# Side-chain changes in a nanobody designed against zeste

The nanobody covers a mostly helical surface of regulatory protein zeste from Chrysomelidae, where hydrophobic side chains lie among glutamates and lysines. All structures are modeled, and every effect on binding is a computed estimate that no experiment has tested.

Target sequence: MEKRLKTHPSQWAIFLDFAEKNPQILTKKFDGVNGRKKYLELWEEITEVLNSMGYLNKSVDKWQKAVADWKSKVKPKAAELNRGVRQTGGGGPLPQLNENEMRLINILGRFVTGVQTNKELGL

Starting nanobody: QVQLQESGGGLVQAGGSLRLSCAVSGIAVSKSIMYWYRQAPGKQRELVAIIARLGVIIYADSAKGRFTISRDNTKNTVYLQMDNLKPEDTAVYYCNAGRKGVSYWGQGTQVTVSS

Backbone model:
């Protein structure tokens, strides 16, 4: 059975530290040529940092895809949790967000409209 | 030729403080991602702190609240201020510079924290 390579939780934690200080890396909102240049420099920087940690390495494009895929997995999980909290507590177990997933949702809620956060869920 | 030289290690009692320095020649610290790593005997080298080219500072969980990374671009030097040291901080501490996909390492400086 082949072992699947996954982004280590420490790599996500470091990425989140970076994104909290530079939210445009997640929002993709930037102004003009200087904003785009800064965005590309931030991605080059975080890629080098993540690759230096002694876990799996990826190119800039592959890290961008890994983050996009991660967002795509976490956002529905957070939405399902929100629906389950509003329903009765007699249902089956609800999905839980780990610390990194909660951090991701909180950042997205501060900088991306339409994303429900742990604040909105009361968690 | 790029050279990184760590200094400031030594023996210190638990609860004490040390300031490590990494003097760099051959490249500008302001244009590099600068890292501190440490390696305890029998363990893998682990990240301690990062100061990125654009000034973002990142700490490993073990360092948060106790360690401070900084740089002085005029002296081309990076620092690690280590406060409230614990015996588990005992390790060789390495400075590392990343620039344009190339990694440069110092020789390391020993930090020993006695209980």

Numbering is sequential along each chain, with no antibody scheme. One stretch of the target presents Ile14, Asp17, Phe18 and Lys21, mainly to the nanobody's CDR2. Another, from Glu41 to Ser52, meets both CDR1 and CDR2. Each candidate is compared with the parent, the best design up to that point.

## 1. I33H/A52N

With I33H/A52N, the nanobody is far less likely to bind, by the model. In the parent, Ile33 of CDR1 rests against target Glu45, Glu48 and Val49, while Ala52 of CDR2 only grazes Glu45. The candidate has no reliable placement. Added polarity near Val49 may be costly, but the effects of the two changes cannot be separated.

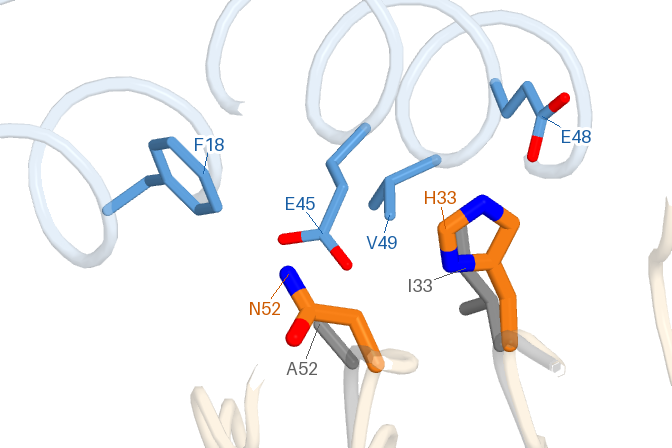
I33H/A52N laid onto the parent's pose near target Phe18, Glu45, Glu48 and Val49, with old side chains gray, new ones orange and target residues blue. Throughout, dashed lines are the polar contacts of just the one model drawn; the text goes by what most predictions agree on, which may be fewer bonds.

## 2. R53N

R53N ranks worse. The parent's Arg53, in CDR2, forms salt bridges with target Glu45 and Glu48, besides packing and a backbone hydrogen bond with Glu45. With asparagine, the pose becomes uncertain. A short, neutral side chain probably cannot replace arginine's reach and charge on this acidic patch.

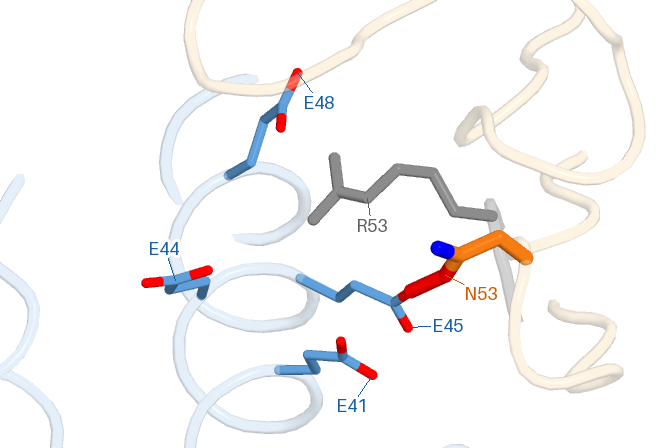
R53N beside target Glu41, Glu44, Glu45 and Glu48.

## 3. A52Y

The calculation disfavors A52Y. A large aromatic phenol replaces an alanine that scarcely reaches target Glu45, and the model finds no dependable pose. This result alone does not show whether the ring or its hydroxyl is responsible.

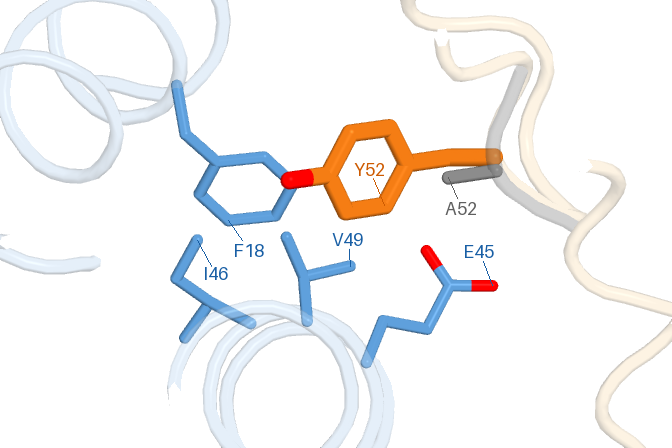
A52Y near target Phe18, Glu45, Ile46 and Val49.

## 4. Y35D/I57N

Y35D/I57N ranks far worse. In the parent, Tyr35 of CDR1 lies against target Ser52, and the backbone of Ile57 in CDR2 hydrogen-bonds to Lys21. The candidate cannot be placed with confidence. Trading a ring for a carboxylate near target Glu48 could be unfavorable, although neither change is isolated.

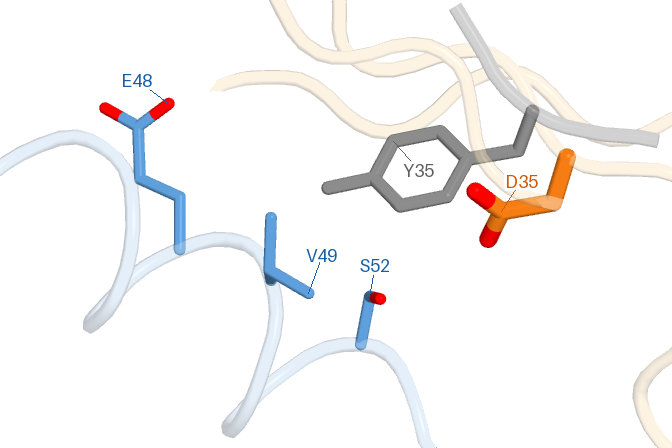
Y35D near target Glu48, Val49 and Ser52.

## 5. I57L/I58L

I57L/I58L ranks better and becomes the parent. Leu57 keeps the backbone hydrogen bond to target Lys21. Its CDR2 neighbor Leu58 retains the isoleucine's contacts with Ile14 and Phe18 and also reaches Asp17. Leucine branches farther from the backbone, which may improve the fit, but the gain belongs to the pair.

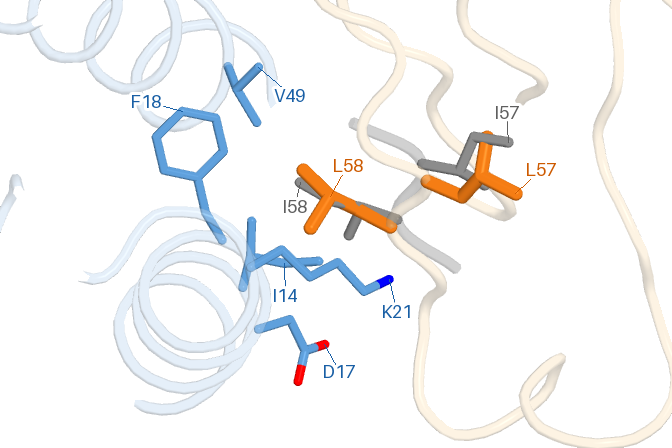
I57L/I58L with target Ile14, Asp17, Phe18, Lys21 and Val49.

## 6. L57T/Y59R

By the model, L57T/Y59R is less likely to bind. Thr57 preserves the backbone hydrogen bond to target Lys21 and adds a side-chain one. Arg59 in CDR2, like the tyrosine it replaces, only brushes Ile14 and Asp17. These contacts do not explain the decline, and they show that an extra hydrogen bond need not improve a candidate.

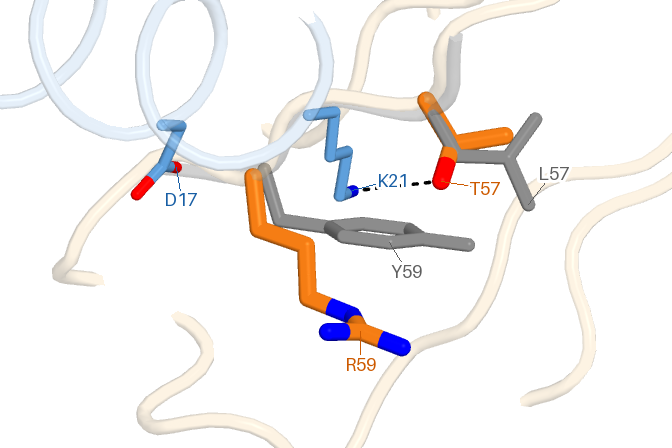
L57T/Y59R near target Asp17 and Lys21.

## 7. L58Y

L58Y is strongly disfavored by the calculation. Leu58 sits against target Ile14, Asp17 and Phe18, whereas tyrosine keeps only Ile14. The backbone bond from Leu57 to target Lys21 disappears, as does a salt bridge from framework Lys64 to target Asp17. The larger ring appears to unseat this part of the nanobody.

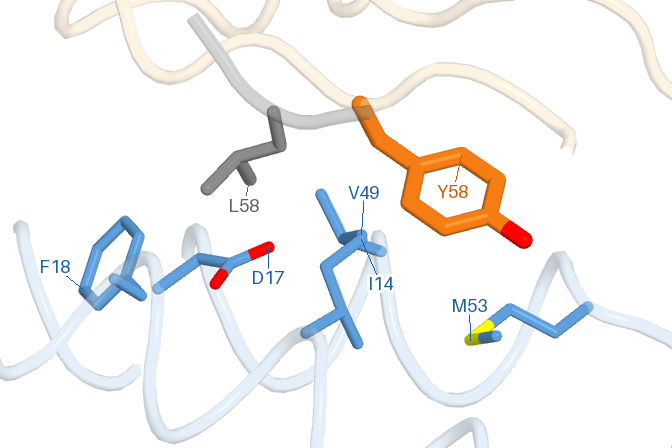
L58Y among target Ile14, Asp17, Phe18, Val49 and Met53.

## 8. Y59N

Y59N ranks worse. Both side chains have only marginal contact with target Ile14 and Asp17. Nanobody Lys64 also loses a like-charge approach to target Arg103, which should, if anything, help. The contacts leave the result unexplained; since both candidates lacking Tyr59 decline, it may support the nanobody's own structure.

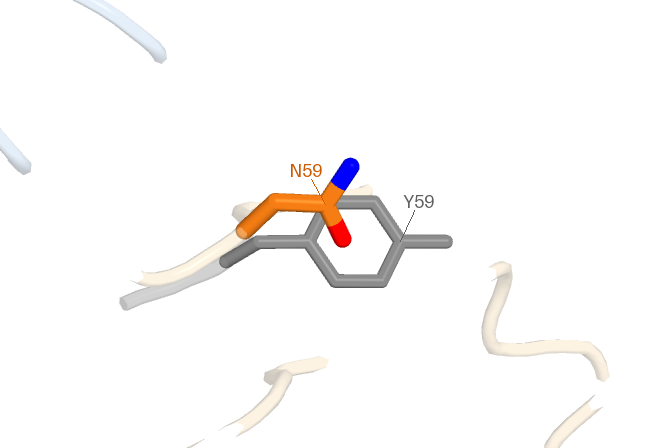
Y59N, with no target residue close enough to be drawn.

## 9. A52F

With A52F, the nanobody is more likely to bind, by the model, and the change is carried forward. Alanine touches only target Glu45, while phenylalanine also meets Phe18, Ile46 and Val49, apparently filling a hydrophobic space between the two stretches. The earlier decline with tyrosine now points to its hydroxyl.

Nearby contacts rearrange. Nanobody Tyr35 shifts from target Ser52 to Val49, and Leu58 gains Lys21. Nanobody Ile50 loses Val49, and Tyr37 loses a hydrogen bond to the Ser52 backbone.

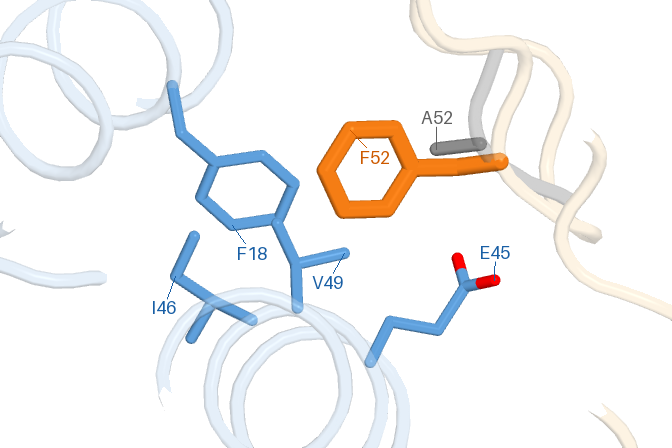
A52F with target Phe18, Glu45, Ile46 and Val49.

## 10. L57E

L57E ranks about the same, and the parent keeps leucine. Leu57 now has only faint contact with target Lys21, while Glu57 makes a backbone hydrogen bond to it. No salt bridge forms despite the opposite charges, suggesting that this position engages the target mainly through its backbone.

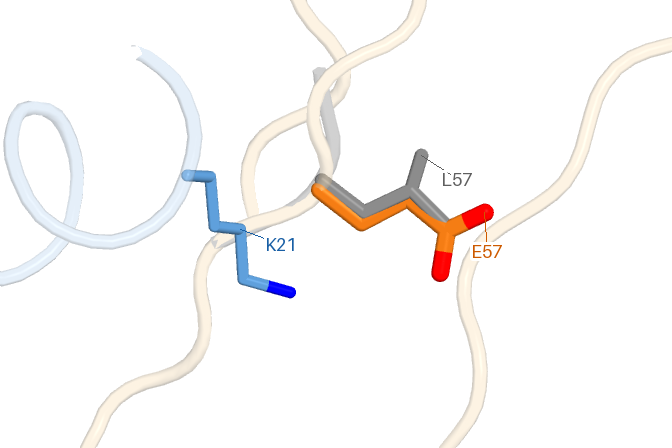
L57E beside target Lys21.

## 11. F52L/R53E

The calculation strongly disfavors F52L/R53E. Leu52 touches target Phe18 and Glu45 but no longer reaches Ile46 or Val49. Glu53 keeps the backbone bond to Glu45 but replaces the salt bridges with a like-charge approach to that residue.

Nanobody Leu54 loses its packing with target Glu41 and Leu42 and its backbone bond to Glu45. New contacts from Tyr35 and Tyr37 to target Ser52 do not compensate. Poorer filling and charge repulsion may both contribute.

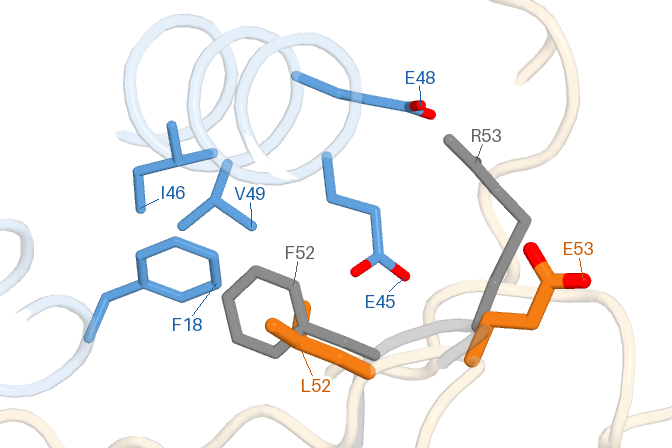
F52L/R53E with target Phe18, Glu45, Ile46, Glu48 and Val49.

## 12. F52Y

F52Y ranks far worse. The only addition is a hydroxyl on the ring that lies against target Phe18, Glu45, Ile46 and Val49, yet the model no longer settles on a pose. As with A52Y, this largely nonpolar site probably lacks room or a hydrogen-bond partner for that group.

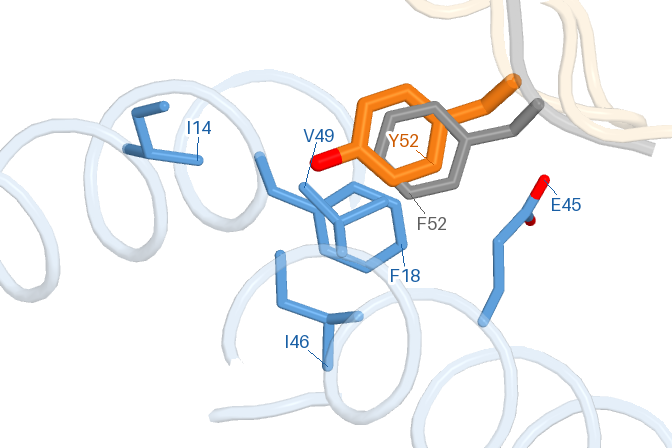
F52Y near target Ile14, Phe18, Glu45, Ile46 and Val49.

## 13. Y35F

Y35F makes the nanobody far less likely to bind, by the model. Both rings contact target Val49, but in CDR2, Leu54 loses target Glu41 and Val56 loses Phe18. The local contacts do not account for so large a drop. The hydroxyl may help orient the nanobody, perhaps through nearby target Ser52.

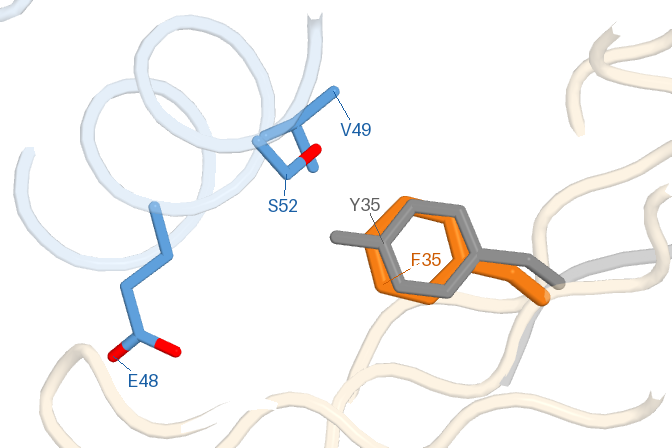
Y35F near target Glu48, Val49 and Ser52.

## 14. L58R

L58R is heavily disfavored by the calculation. The parent's Leu58 fits against target Asp17, Phe18 and Lys21, and arginine yields no trustworthy pose. Although it could in principle pair with Asp17, this result and L58Y suggest that the site prefers a compact, nonpolar side chain.

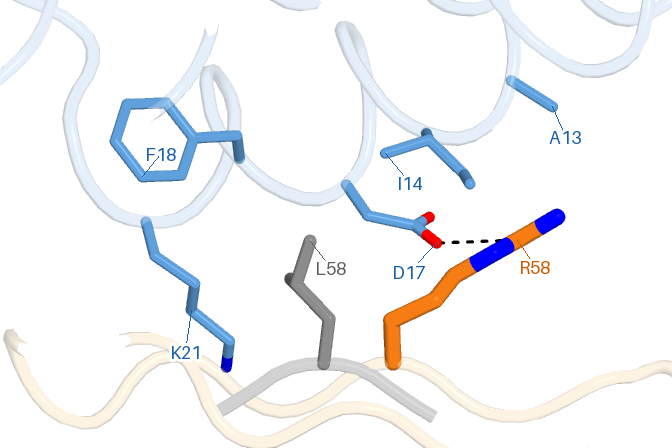
L58R near target Ala13, Ile14, Asp17, Phe18 and Lys21.

## 15. V56T

V56T ranks better and becomes the parent. Threonine keeps valine's contacts with target Phe18 and Lys21 and adds a hydrogen bond to Asn22, a loop residue. Nanobody Arg53 loses its salt bridge with Glu45 in this model. The gain plausibly comes from supplying a polar partner while preserving valine's size and branching.

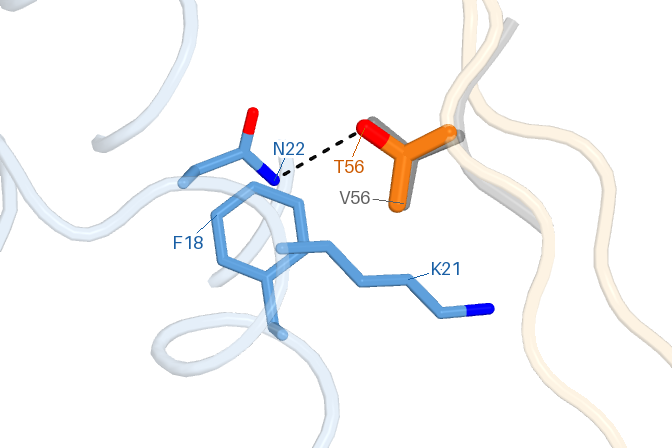
V56T with target Phe18, Lys21 and Asn22.

## 16. I33G

I33G ranks far worse. Ile33 covers target Glu45, Glu48 and Val49, whereas glycine holds no consistent contact with the target. Removing the side chain probably leaves Val49 and the glutamates' aliphatic stems less well covered, and it may also loosen CDR1.

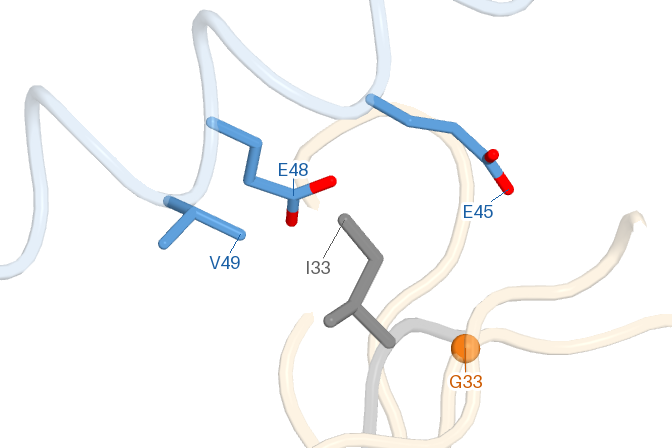
I33G near target Glu45, Glu48 and Val49.

## 17. T56K

By the model, T56K is much less likely to bind. Lysine keeps contact with target Lys21 but gives up Phe18 and the hydrogen bond to Asn22. Nanobody Phe52 loses target Ile46, and Leu54 loses Leu42 and its backbone bond to Glu45. Arg53 regains its salt bridge with Glu45 and Leu58 touches Ile14 again, without offsetting the losses. A long, positive side chain seems ill suited to a site beside Lys21.

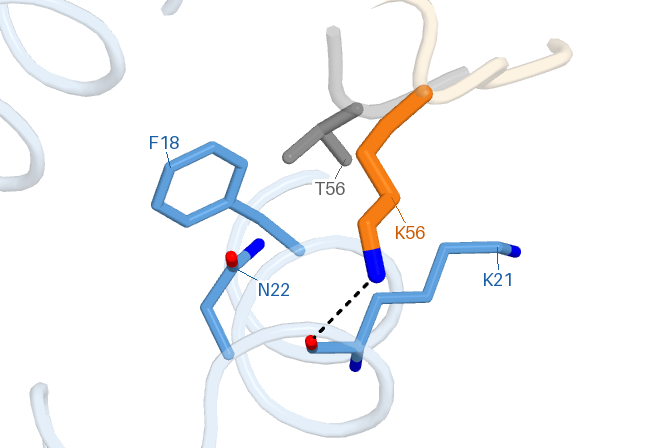
T56K with target Phe18, Lys21 and Asn22.

## 18. G98D

G98D leaves the ranking essentially unchanged and is not adopted. Gly98 in CDR3 lies at the fringe of target Glu48, and aspartate only skims Glu48 and Ser52. The position is probably too peripheral for the added charge to matter much.

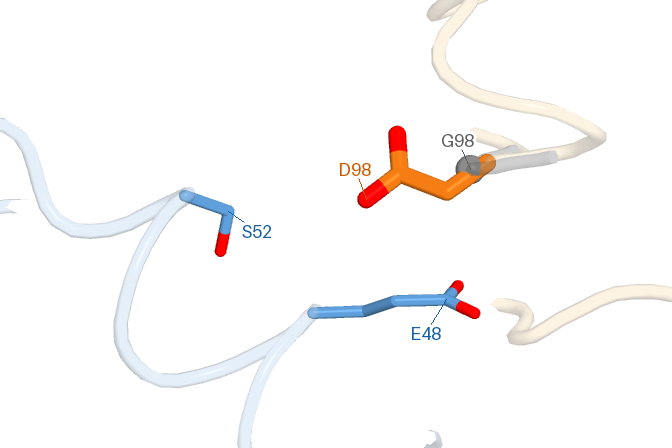
G98D near target Glu48 and Ser52.

## The final design and what the target favors

The best design is candidate 15, which carries A52F/V56T/I57L/I58L, all in CDR2. It ranks far better than the starting nanobody, and its interface is predicted with confidence.

Final nanobody: QVQLQESGGGLVQAGGSLRLSCAVSGIAVSKSIMYWYRQAPGKQRELVAIIFRLGTLLYADSAKGRFTISRDNTKNTVYLQMDNLKPEDTAVYYCNAGRKGVSYWGQGTQVTVSS

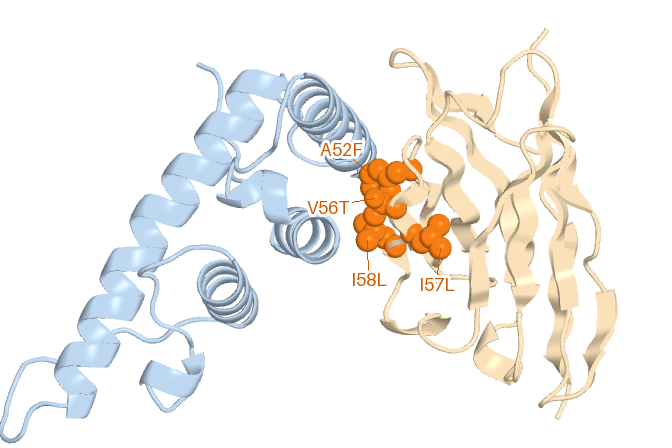
The final complex, with the target pale blue, the nanobody pale orange and the side chains that differ from the start shown as orange spheres.

The predictions favor a hydrophobic center with well-placed polar groups around it. On the nanobody, Phe52 fills the space by target Phe18, Ile46 and Val49, Ile33 also covers Val49, and Leu58 rests against Asp17, Phe18 and Lys21. Leu54, which is never varied, lies along Glu41, Leu42 and Glu45.

Around that center, the calculation favors a long, positive side chain at 53, where arginine pairs with target Glu41 and Glu48 in the final model. It prefers a small, branched hydroxyl side chain at 56, facing Asn22, and tyrosine at 35, which in the final model touches Val49 and hydrogen-bonds to Ser52. Tyr59 is worth keeping despite its sparse contacts, while positions 57 and 98 each tolerate an acidic residue.

The predictions argue against tyrosine at 52, bulky or charged replacements such as tyrosine and arginine at 58, and lysine at 56. They also disfavor removing the side chain at 33, the hydroxyl at 35 or the positive charge at 53.